Side-chain changes in a nanobody against an Acidocella TonB C-terminal domain

The target was a TonB C-terminal domain-containing protein from Acidocella, possibly just one domain of it: MSGAKIKAQKQAAVTVAVLHPAVAFADNQAPDYPRAAILAGEQGVVRFRLIVGPDGRVERFELTQSSGYADLDASVRTAALGWRYQPATRGGVEVPSIVTFHVRFVPH

The starting nanobody, numbered sequentially like the target and not by an antibody scheme: QVQLVESGGGLVQPGGSLRLSCAASGSIFSRSTMGWYRQAPGKQRELVAHISSGGSTNYADSVKGRFTISRDNAKNTVYLQMNSLKPEDTAVYYCNEAGGLPFGRPGVSVFRDLSWGQGTQVTVSS

Computed backbone of the complex, before any changes:
Amino acid sequence: MSGAKIKAQKQAAVTVAVLHPAVAFADNQAPDYPRAAILAGEQGVVRFRLIVGPDGRVERFELTQSSGYADLDASVRTAALGWRYQPATRGGVEVPSIVTFHVRFVPH
Amino acid sequence: QVQLVESGGGLVQPGGSLRLSCAASGSIFSRSTMGWYRQAPGKQRELVAHISSGGSTNYADSVKGRFTISRDNAKNTVYLQMNSLKPEDTAVYYCNEAGGLPFGRPGVSVFRDLSWGQGTQVTVSS
Repeated sequence: MSGAKIKAQKQAAVTVAVLHPAVAFADNQAPDYPRAAILAGEQGVVRFRLIVGPDGRVERFELTQSSGYADLDASVRTAALGWRYQPATRGGVEVPSIVTFHVRFVPH
Repeated sequence: QVQLVESGGGLVQPGGSLRLSCAASGSIFSRSTMGWYRQAPGKQRELVAHISSGGSTNYADSVKGRFTISRDNAKNTVYLQMNSLKPEDTAVYYCNEAGGLPFGRPGVSVFRDLSWGQGTQVTVSS
């Protein structure tokens, strides 16, 4: 084989792995507003991130900003741990990924 | 990481029309549900419309019948046709990924923290 043919074949075989991020399932549910929190007038923002595994399950919940109320924070954790994803892929292979959120509680 | 550039905003009289465009860069546009959000001064950013990768659309009640979201996957572009504009539509408009979570529950709103573009200002003045 000539050197030019080998270079062309080698260059043609080089591919860039495509990253597809995780996509949430449509039936994932929002956190509850706890009744005790509503009655106490609690409100605020919870910020967090999730480690989504290659099977699309939430493997870890990491609180990054508390609302200032433990029951609001806990409601978010409970809901988010039940969320499911089509996992991220790199070159067609499922990989773990991080997704970041905030939840706002406002009296209604 | 997706980079997003919004354009097409401007000053318009009530009843007027504008067409917003969102040029997306990155590898995932054609797989993603994309949406238009808006943020008025002193208010929270809200999702006003979204379109799935397959073209299914959904709208907030406040814009239903007046706004039309569309996409051109070959151009990695999402559009928002805004008709019958009202002063309450005045906001900075942003596009982004919008998949995953519904429009929330009473008193509880869930937002995926996303990388935002600069947005495009829409001003509807009498």

All structures and effects on binding came from a model's predictions, and none was measured.

The first variant carried G100->S in the nanobody's CDR3, and predicted binding was essentially unchanged. The glycine had only grazed the target loop at A24, F25 and A26, and the serine did the same. Its hydroxyl found no evident partner there, so the starting design remained the baseline.

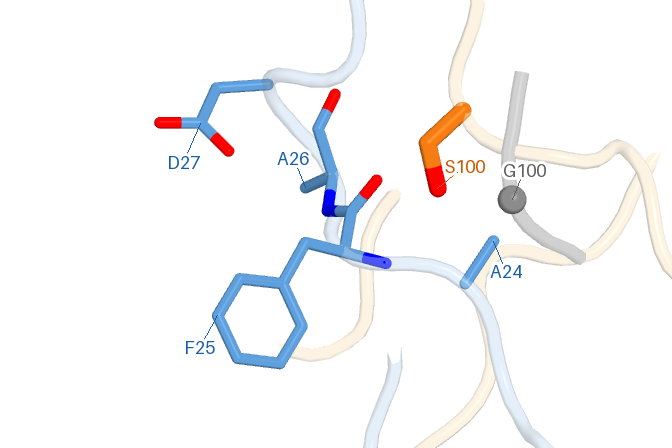
G100->S beside target A24, F25, A26 and D27, with the old side chain in gray, the new one in orange and the target's residues in blue. Here and below, any dashes link polar atoms that lie close in one sampled model; the text follows the consensus of the predictions, so the two can differ.

The change I28->D, in CDR1, was computed to be favorable. The isoleucine had rested against target P21. The aspartate lay against target V18 and H20 and formed a backbone-to-backbone hydrogen bond with L19. Its neighbors also engaged: nanobody S27 and F29 took up contact with target P21, and nanobody R31 hydrogen-bonded to the backbone of target P87. The gain therefore seemed to come from a better seating of CDR1 as a whole, perhaps because aspartate suits turns in a loop. This variant became the baseline.

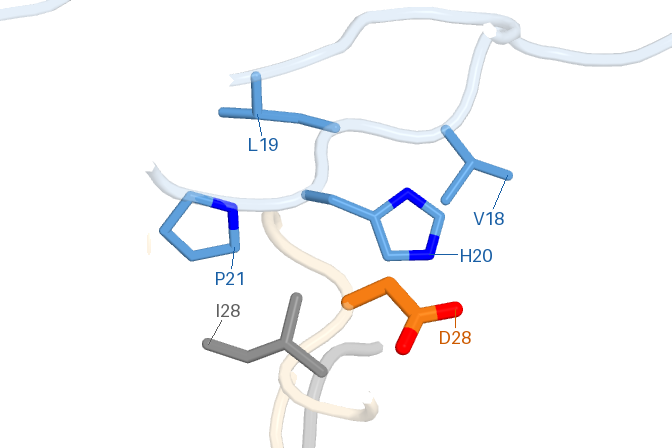
I28->D with target V18, L19, H20 and P21.

G26->N in CDR1 and R112->M in CDR3 were made together, and predicted binding was much weaker. G26 had brushed target L19, whereas the asparagine had no stable contact. R112 had lain against V99 and F101 in a target strand, and methionine kept only F101. CDR1 also lost the backbone bond from D28 to target L19 and the contacts of S27 and F29 with target P21. Replacing a flexible glycine may have disturbed that loop, but the two changes could not be separated. Neither was kept.

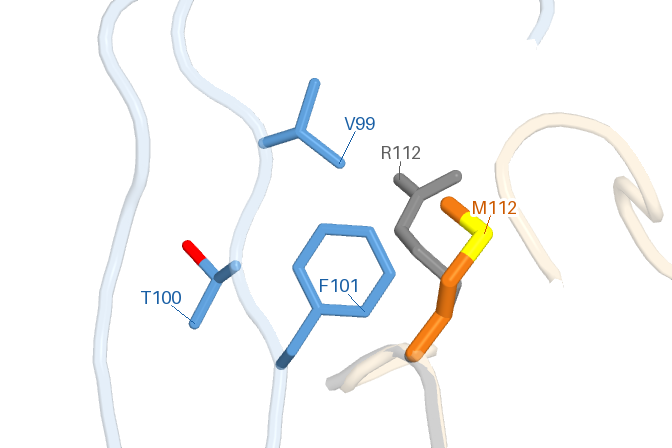
R112->M with target V99, T100 and F101.

With S27->P in CDR1 and F103->R in CDR3, the nanobody was far less likely to bind, by the model. S27 had sat against target P21, and F103 had lightly touched target N28 and A30. The variant could not be placed reliably on the target, so there were no new contacts to read. Proline restricts the backbone and arginine brings a charge where there had been none; either could have been responsible. The baseline stood.

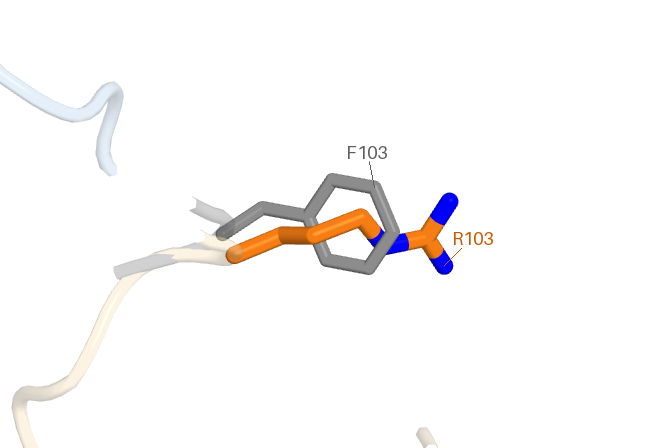
F103->R, with no target residue near enough to be drawn.

R112->S on its own was expected to reduce affinity sharply. The arginine's contacts with target V99 and F101 had been nonpolar, and with serine the model found no convincing arrangement of the complex. Arginine has a long hydrocarbon stem that can cover hydrophobic residues while its charged tip stays in water. Serine was probably too short to do that, and the change was dropped.

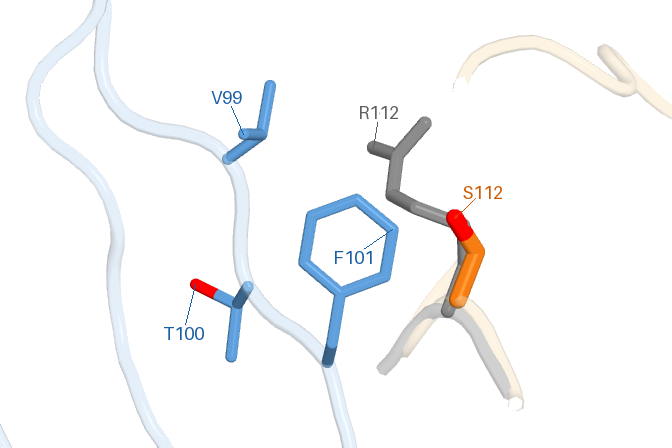
R112->S with target V99, T100 and F101.

The adjacent CDR3 changes R112->I and D113->H were computed to be strongly unfavorable as a pair. Besides the contacts of R112, the baseline had a salt bridge from D113 to target R47. D113 also made a backbone bond with target T100, hydrogen-bonded to H102 and lay against T100, F101 and H102. The variant's placement was too uncertain to interpret. Histidine lacks the negative charge that complemented R47, and isoleucine is shorter than arginine and branched near the backbone, but their shares of the loss were unknown. Both were discarded.

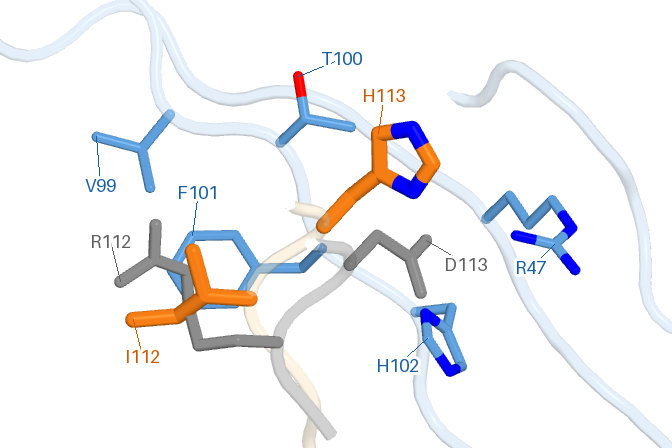
R112->I and D113->H with target R47, V99, T100, F101 and H102.

Predicted binding was weaker after V108->Q in CDR3. The valine had fitted against target P31, Y33 and F105, a cluster of rings suited to a compact hydrophobic side chain. Glutamine kept P31 and F105, reached target V103 and added a hydrogen bond to the backbone of P31. However, it lost Y33, and nanobody R105 no longer lay closely against target D32. The new bond apparently did not repay the cost of putting a polar amide in a nonpolar site, and valine stayed.

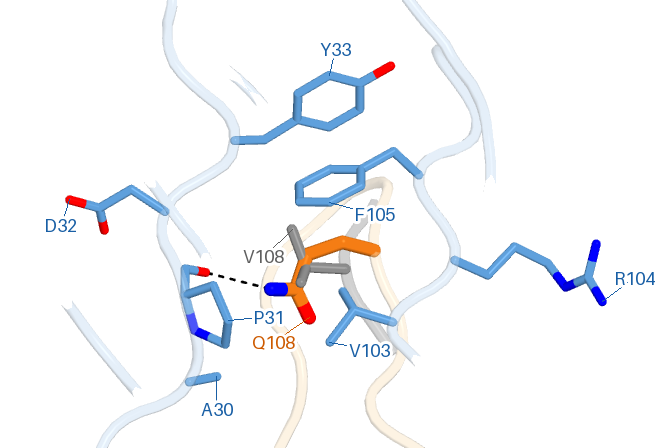
V108->Q with target A30, P31, D32, Y33, V103, R104 and F105.

R31->Y, in CDR1, made predicted binding much weaker. The arginine had touched target H20 and Q86 and hydrogen-bonded to the backbone of both P21 and P87, bridging separate target loops. Tyrosine retained only H20, and nanobody S27 lost its contact with target P21. Arginine's flexible reach and multiple hydrogen-bond donors suit exposed backbone carbonyls, and a rigid ring with a hydroxyl seemed unable to substitute. The baseline was retained.

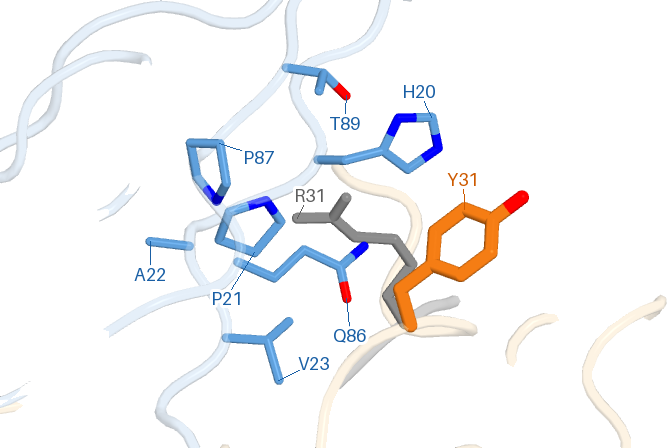
R31->Y with target H20, P21, A22, V23, Q86, P87 and T89.

A variant combining R31->I in CDR1 with F103->L in CDR3 was far less likely to bind, by the model. It yielded no trustworthy structure of the complex. Isoleucine could not offer the side-chain hydrogen bonds that R31 had made to target P21 and P87, while F103 had had only marginal contact with target N28 and A30. That pointed toward position 31, although this variant alone could not show it. The pair was set aside.

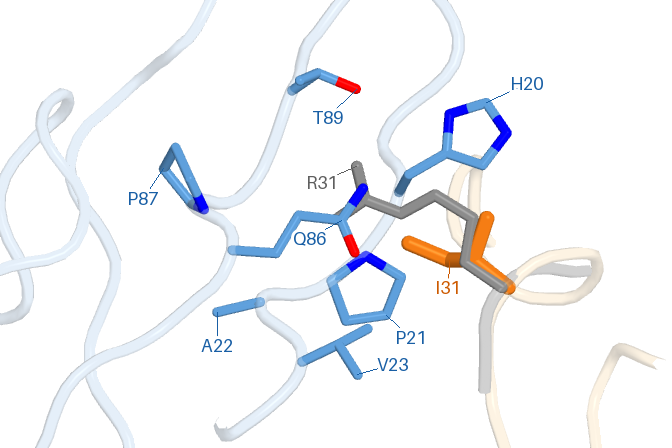
R31->I, laid onto the earlier design's pose, with target H20, P21, A22, V23, Q86, P87 and T89.

F103->L and G107->L, both in CDR3, were together expected to enhance affinity greatly. Where phenylalanine had only skimmed the target loop, L103 lay against target D27 and Q29 and formed backbone-to-backbone hydrogen bonds with N28 and A30. L107 kept the glycine's backbone bond to target V106 and added contact with Y33, V106, P107 and H108. Plausibly, the smaller side chain at 103 let the backbone approach the target, while the one at 107 covered largely nonpolar surface that glycine could not. Neither leucine was tested alone, so the credit belonged to the pair, and both entered the baseline.

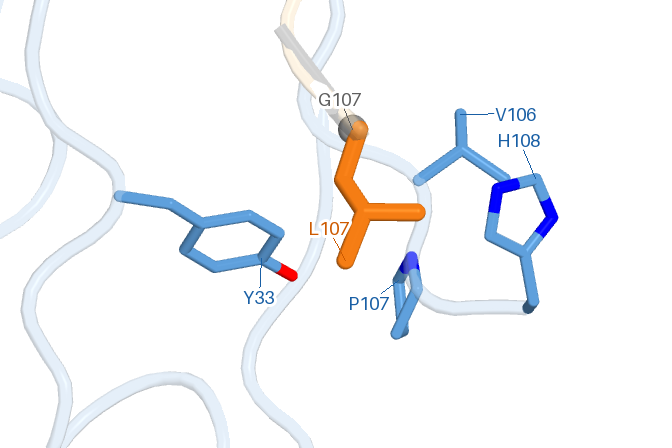
G107->L with target Y33, V106, P107 and H108.

S109->R, in CDR3, was computed to be strongly unfavorable. Serine had made a backbone-to-backbone hydrogen bond with R104 in the target strand, and arginine made the same bond. A positive charge next to that target arginine might have been unwelcome, but the contacts did not explain the loss. Serine was kept.

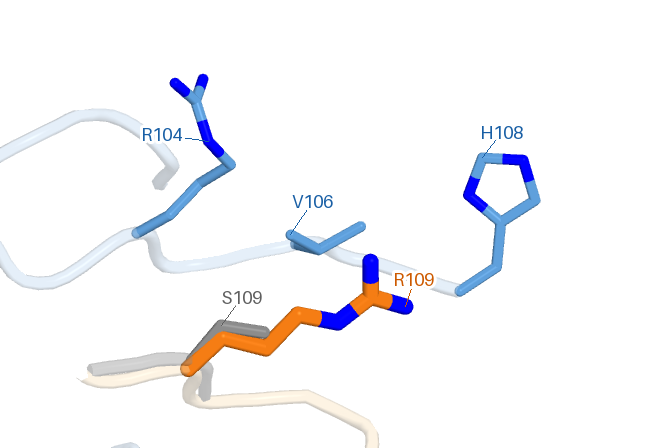
S109->R with target R104, V106 and H108.

Predicted binding was much weaker with D28->Y in CDR1. The aspartate had lain against target V18 and H20, with its backbone bonded to L19, and the tyrosine variant had no dependable position on the target. A large aromatic ring may have been incompatible with that close approach of the backbones. D28 remained in the baseline.

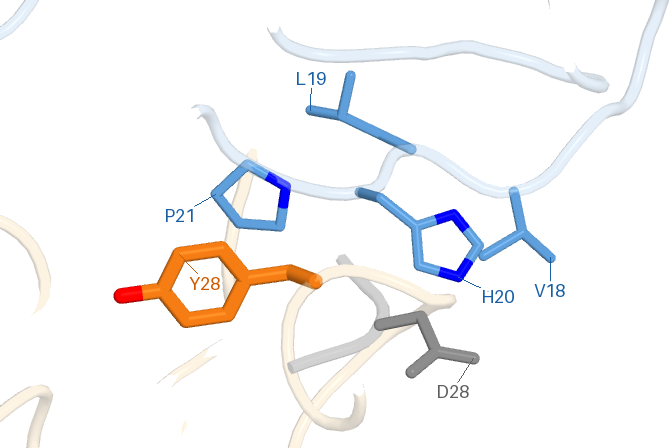
D28->Y, laid onto the earlier design's pose, with target V18, L19, H20 and P21.

For S27->A, also in CDR1, predicted binding was stronger. Serine had touched target P21, and alanine touched both P21 and L19. The serine had shown no hydrogen bond to the target, so removing its hydroxyl probably cost little and left a methyl group better matched to these nonpolar neighbors. The alanine was carried forward into a new baseline.

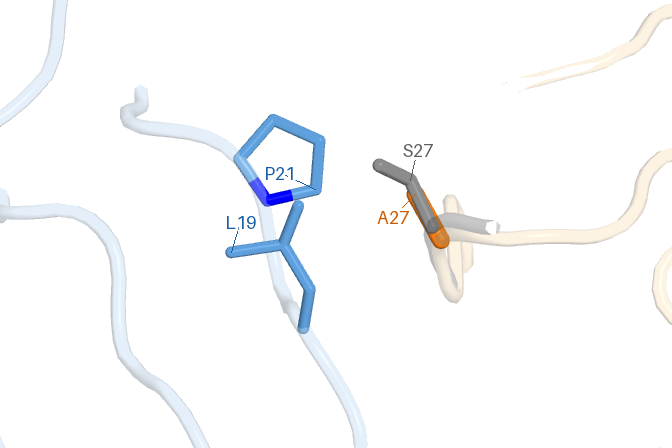
S27->A with target L19 and P21.

The CDR1 change D28->T was expected to reduce affinity severely. The model could no longer settle on a complex, leaving nothing to compare with the aspartate's contacts at target V18, L19 and H20. Threonine is close to aspartate in size, so bulk alone was an unlikely cause. It is uncharged and, like the original isoleucine, branched near the backbone, which may have disfavored the loop's shape. It was not adopted.

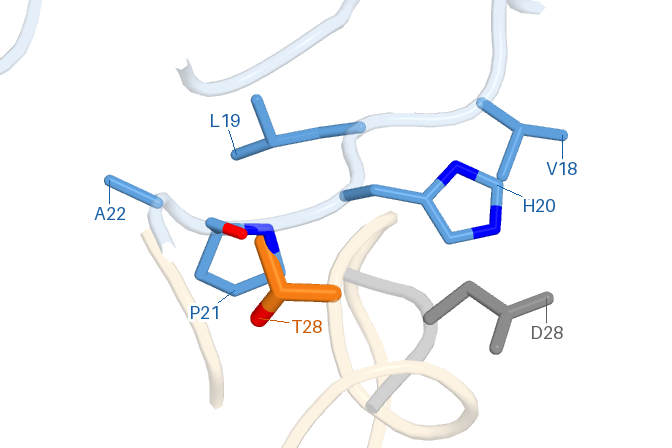
D28->T, laid onto the earlier design's pose, with target V18, L19, H20, P21 and A22.

S109->R was made again, now on the baseline containing A27, and this time it was computed to be about neutral. As before, both residues made just the backbone bond to target R104. The two baselines differed only in CDR1, and the contacts gave no reason for the different outcomes. Charge repulsion was thus not a sufficient account of the earlier loss. Arginine had helped in neither setting, and the baseline kept serine.

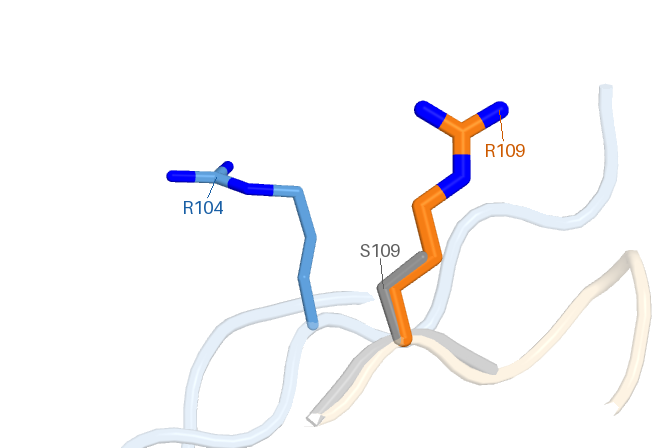
S109->R with target R104.

D28->E left the nanobody far less likely to bind, by the model. Glutamate preserved the negative charge and added only a methylene group, yet the variant could not be positioned with confidence, and the CDR1 contacts with target V18, L19 and H20 could not be confirmed. Taken with isoleucine, tyrosine and threonine, this suggested that the site depended on aspartate's particular geometry, a carboxylate held close to the backbone. The baseline did not change.

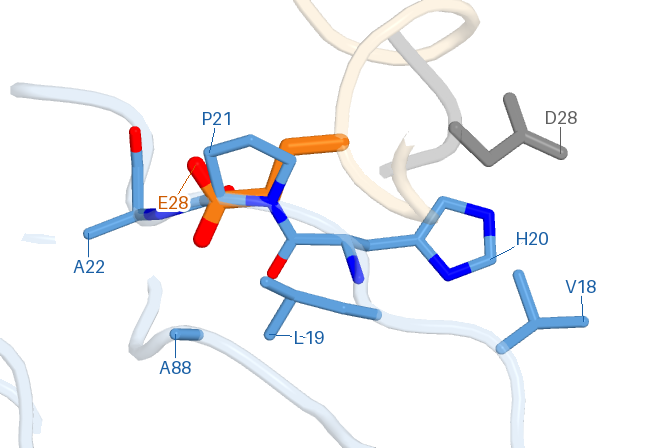
D28->E, laid onto the earlier design's pose, with target V18, L19, H20, P21, A22 and A88.

R31->I, made alone in CDR1, was computed to be strongly unfavorable. Isoleucine kept the arginine's contacts with target H20 and V23 but lost Q86 and the hydrogen bonds to the backbone of P21 and P87. Elsewhere, nanobody Q44 gained a hydrogen bond to target R104 and nanobody D113 gained one to the backbone of target H102, while nanobody L103 lost contact with target D27. As with tyrosine, nonpolar contact appeared to be no replacement for the bridge between target loops. This change might also have sufficed to spoil its earlier pairing with F103->L. Arginine was retained.

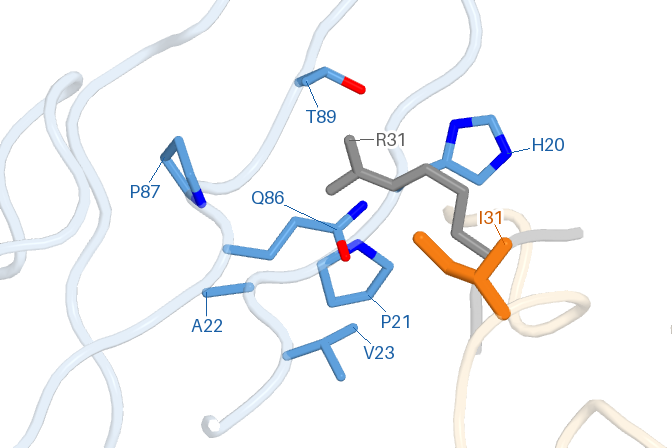
R31->I with target H20, P21, A22, V23, Q86, P87 and T89.

With G100->R and L107->K in CDR3, predicted binding was much weaker. G100 had just brushed target A24, whereas R100 touched target Q29 and made backbone bonds with N28 and A30, the partners of L103 in the baseline. K107 kept the backbone bond to target V106 but lost the leucine's contacts with Y33 and P107. Nanobody V110 gained contact with target W83, while nanobody R31 lost target V23 and Q86, and nanobody P102 lost target N28. The pattern suggested a rearranged CDR3 and poorer nonpolar cover, without showing which change mattered more. Neither was carried forward.

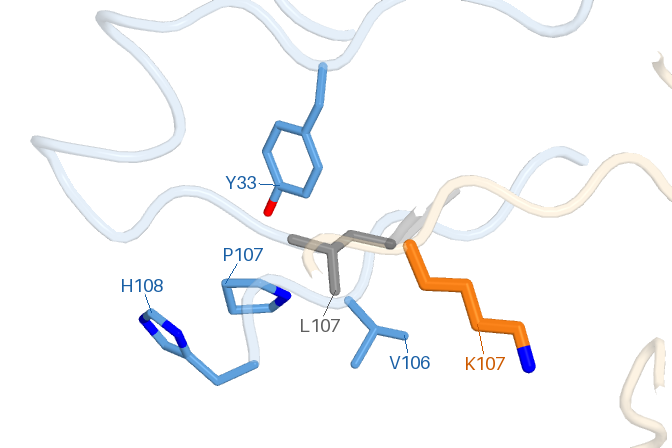
L107->K with target Y33, V106, P107 and H108.

The best design overall carried S27->A, I28->D, F103->L and G107->L. Its modelled interface was confident, and its predicted binding was much stronger than that of the starting nanobody.

Its sequence was: QVQLVESGGGLVQPGGSLRLSCAASGADFSRSTMGWYRQAPGKQRELVAHISSGGSTNYADSVKGRFTISRDNAKNTVYLQMNSLKPEDTAVYYCNEAGGLPLGRPLVSVFRDLSWGQGTQVTVSS

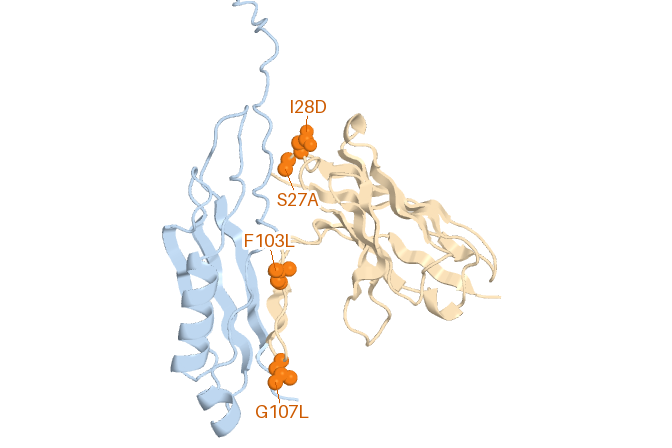
The whole final complex, with the target in pale blue, the nanobody in pale orange and the side chains that differ from the start as orange spheres.

The predictions favored a binder that ran its CDR3 along the target's strand, with backbone bonds from nanobody positions 107, 109, 111 and 113 to target V106, R104, H102 and T100. Along this stretch they favored hydrophobic side chains at 107 and 108, facing the surface around target Y33, and the long arginine at 112 over target V99 and F101. Leucine at 103, favored together with leucine at 107, accompanied further backbone bonds to target N28 and A30. Nanobody D113 and R105 supplied opposite charges to target R47 and D32, though D113 was never changed alone and R105 was never changed. In CDR1, the predictions favored a small nonpolar residue at 27 against target L19 and P21, aspartate specifically at 28, and arginine at 31 to reach the backbone of target P21 and P87.

The model disfavored a polar amide at nanobody position 108, a short side chain at 112, aromatic or aliphatic replacements at 31, and even a conservative replacement at 28. Lysine at 107 and proline at 27 were suspect, but appeared only in paired changes. Serine at 100 and arginine at 109 offered no predicted gain, and added hydrogen bonds were no assurance of stronger predicted binding when established contacts were lost with them.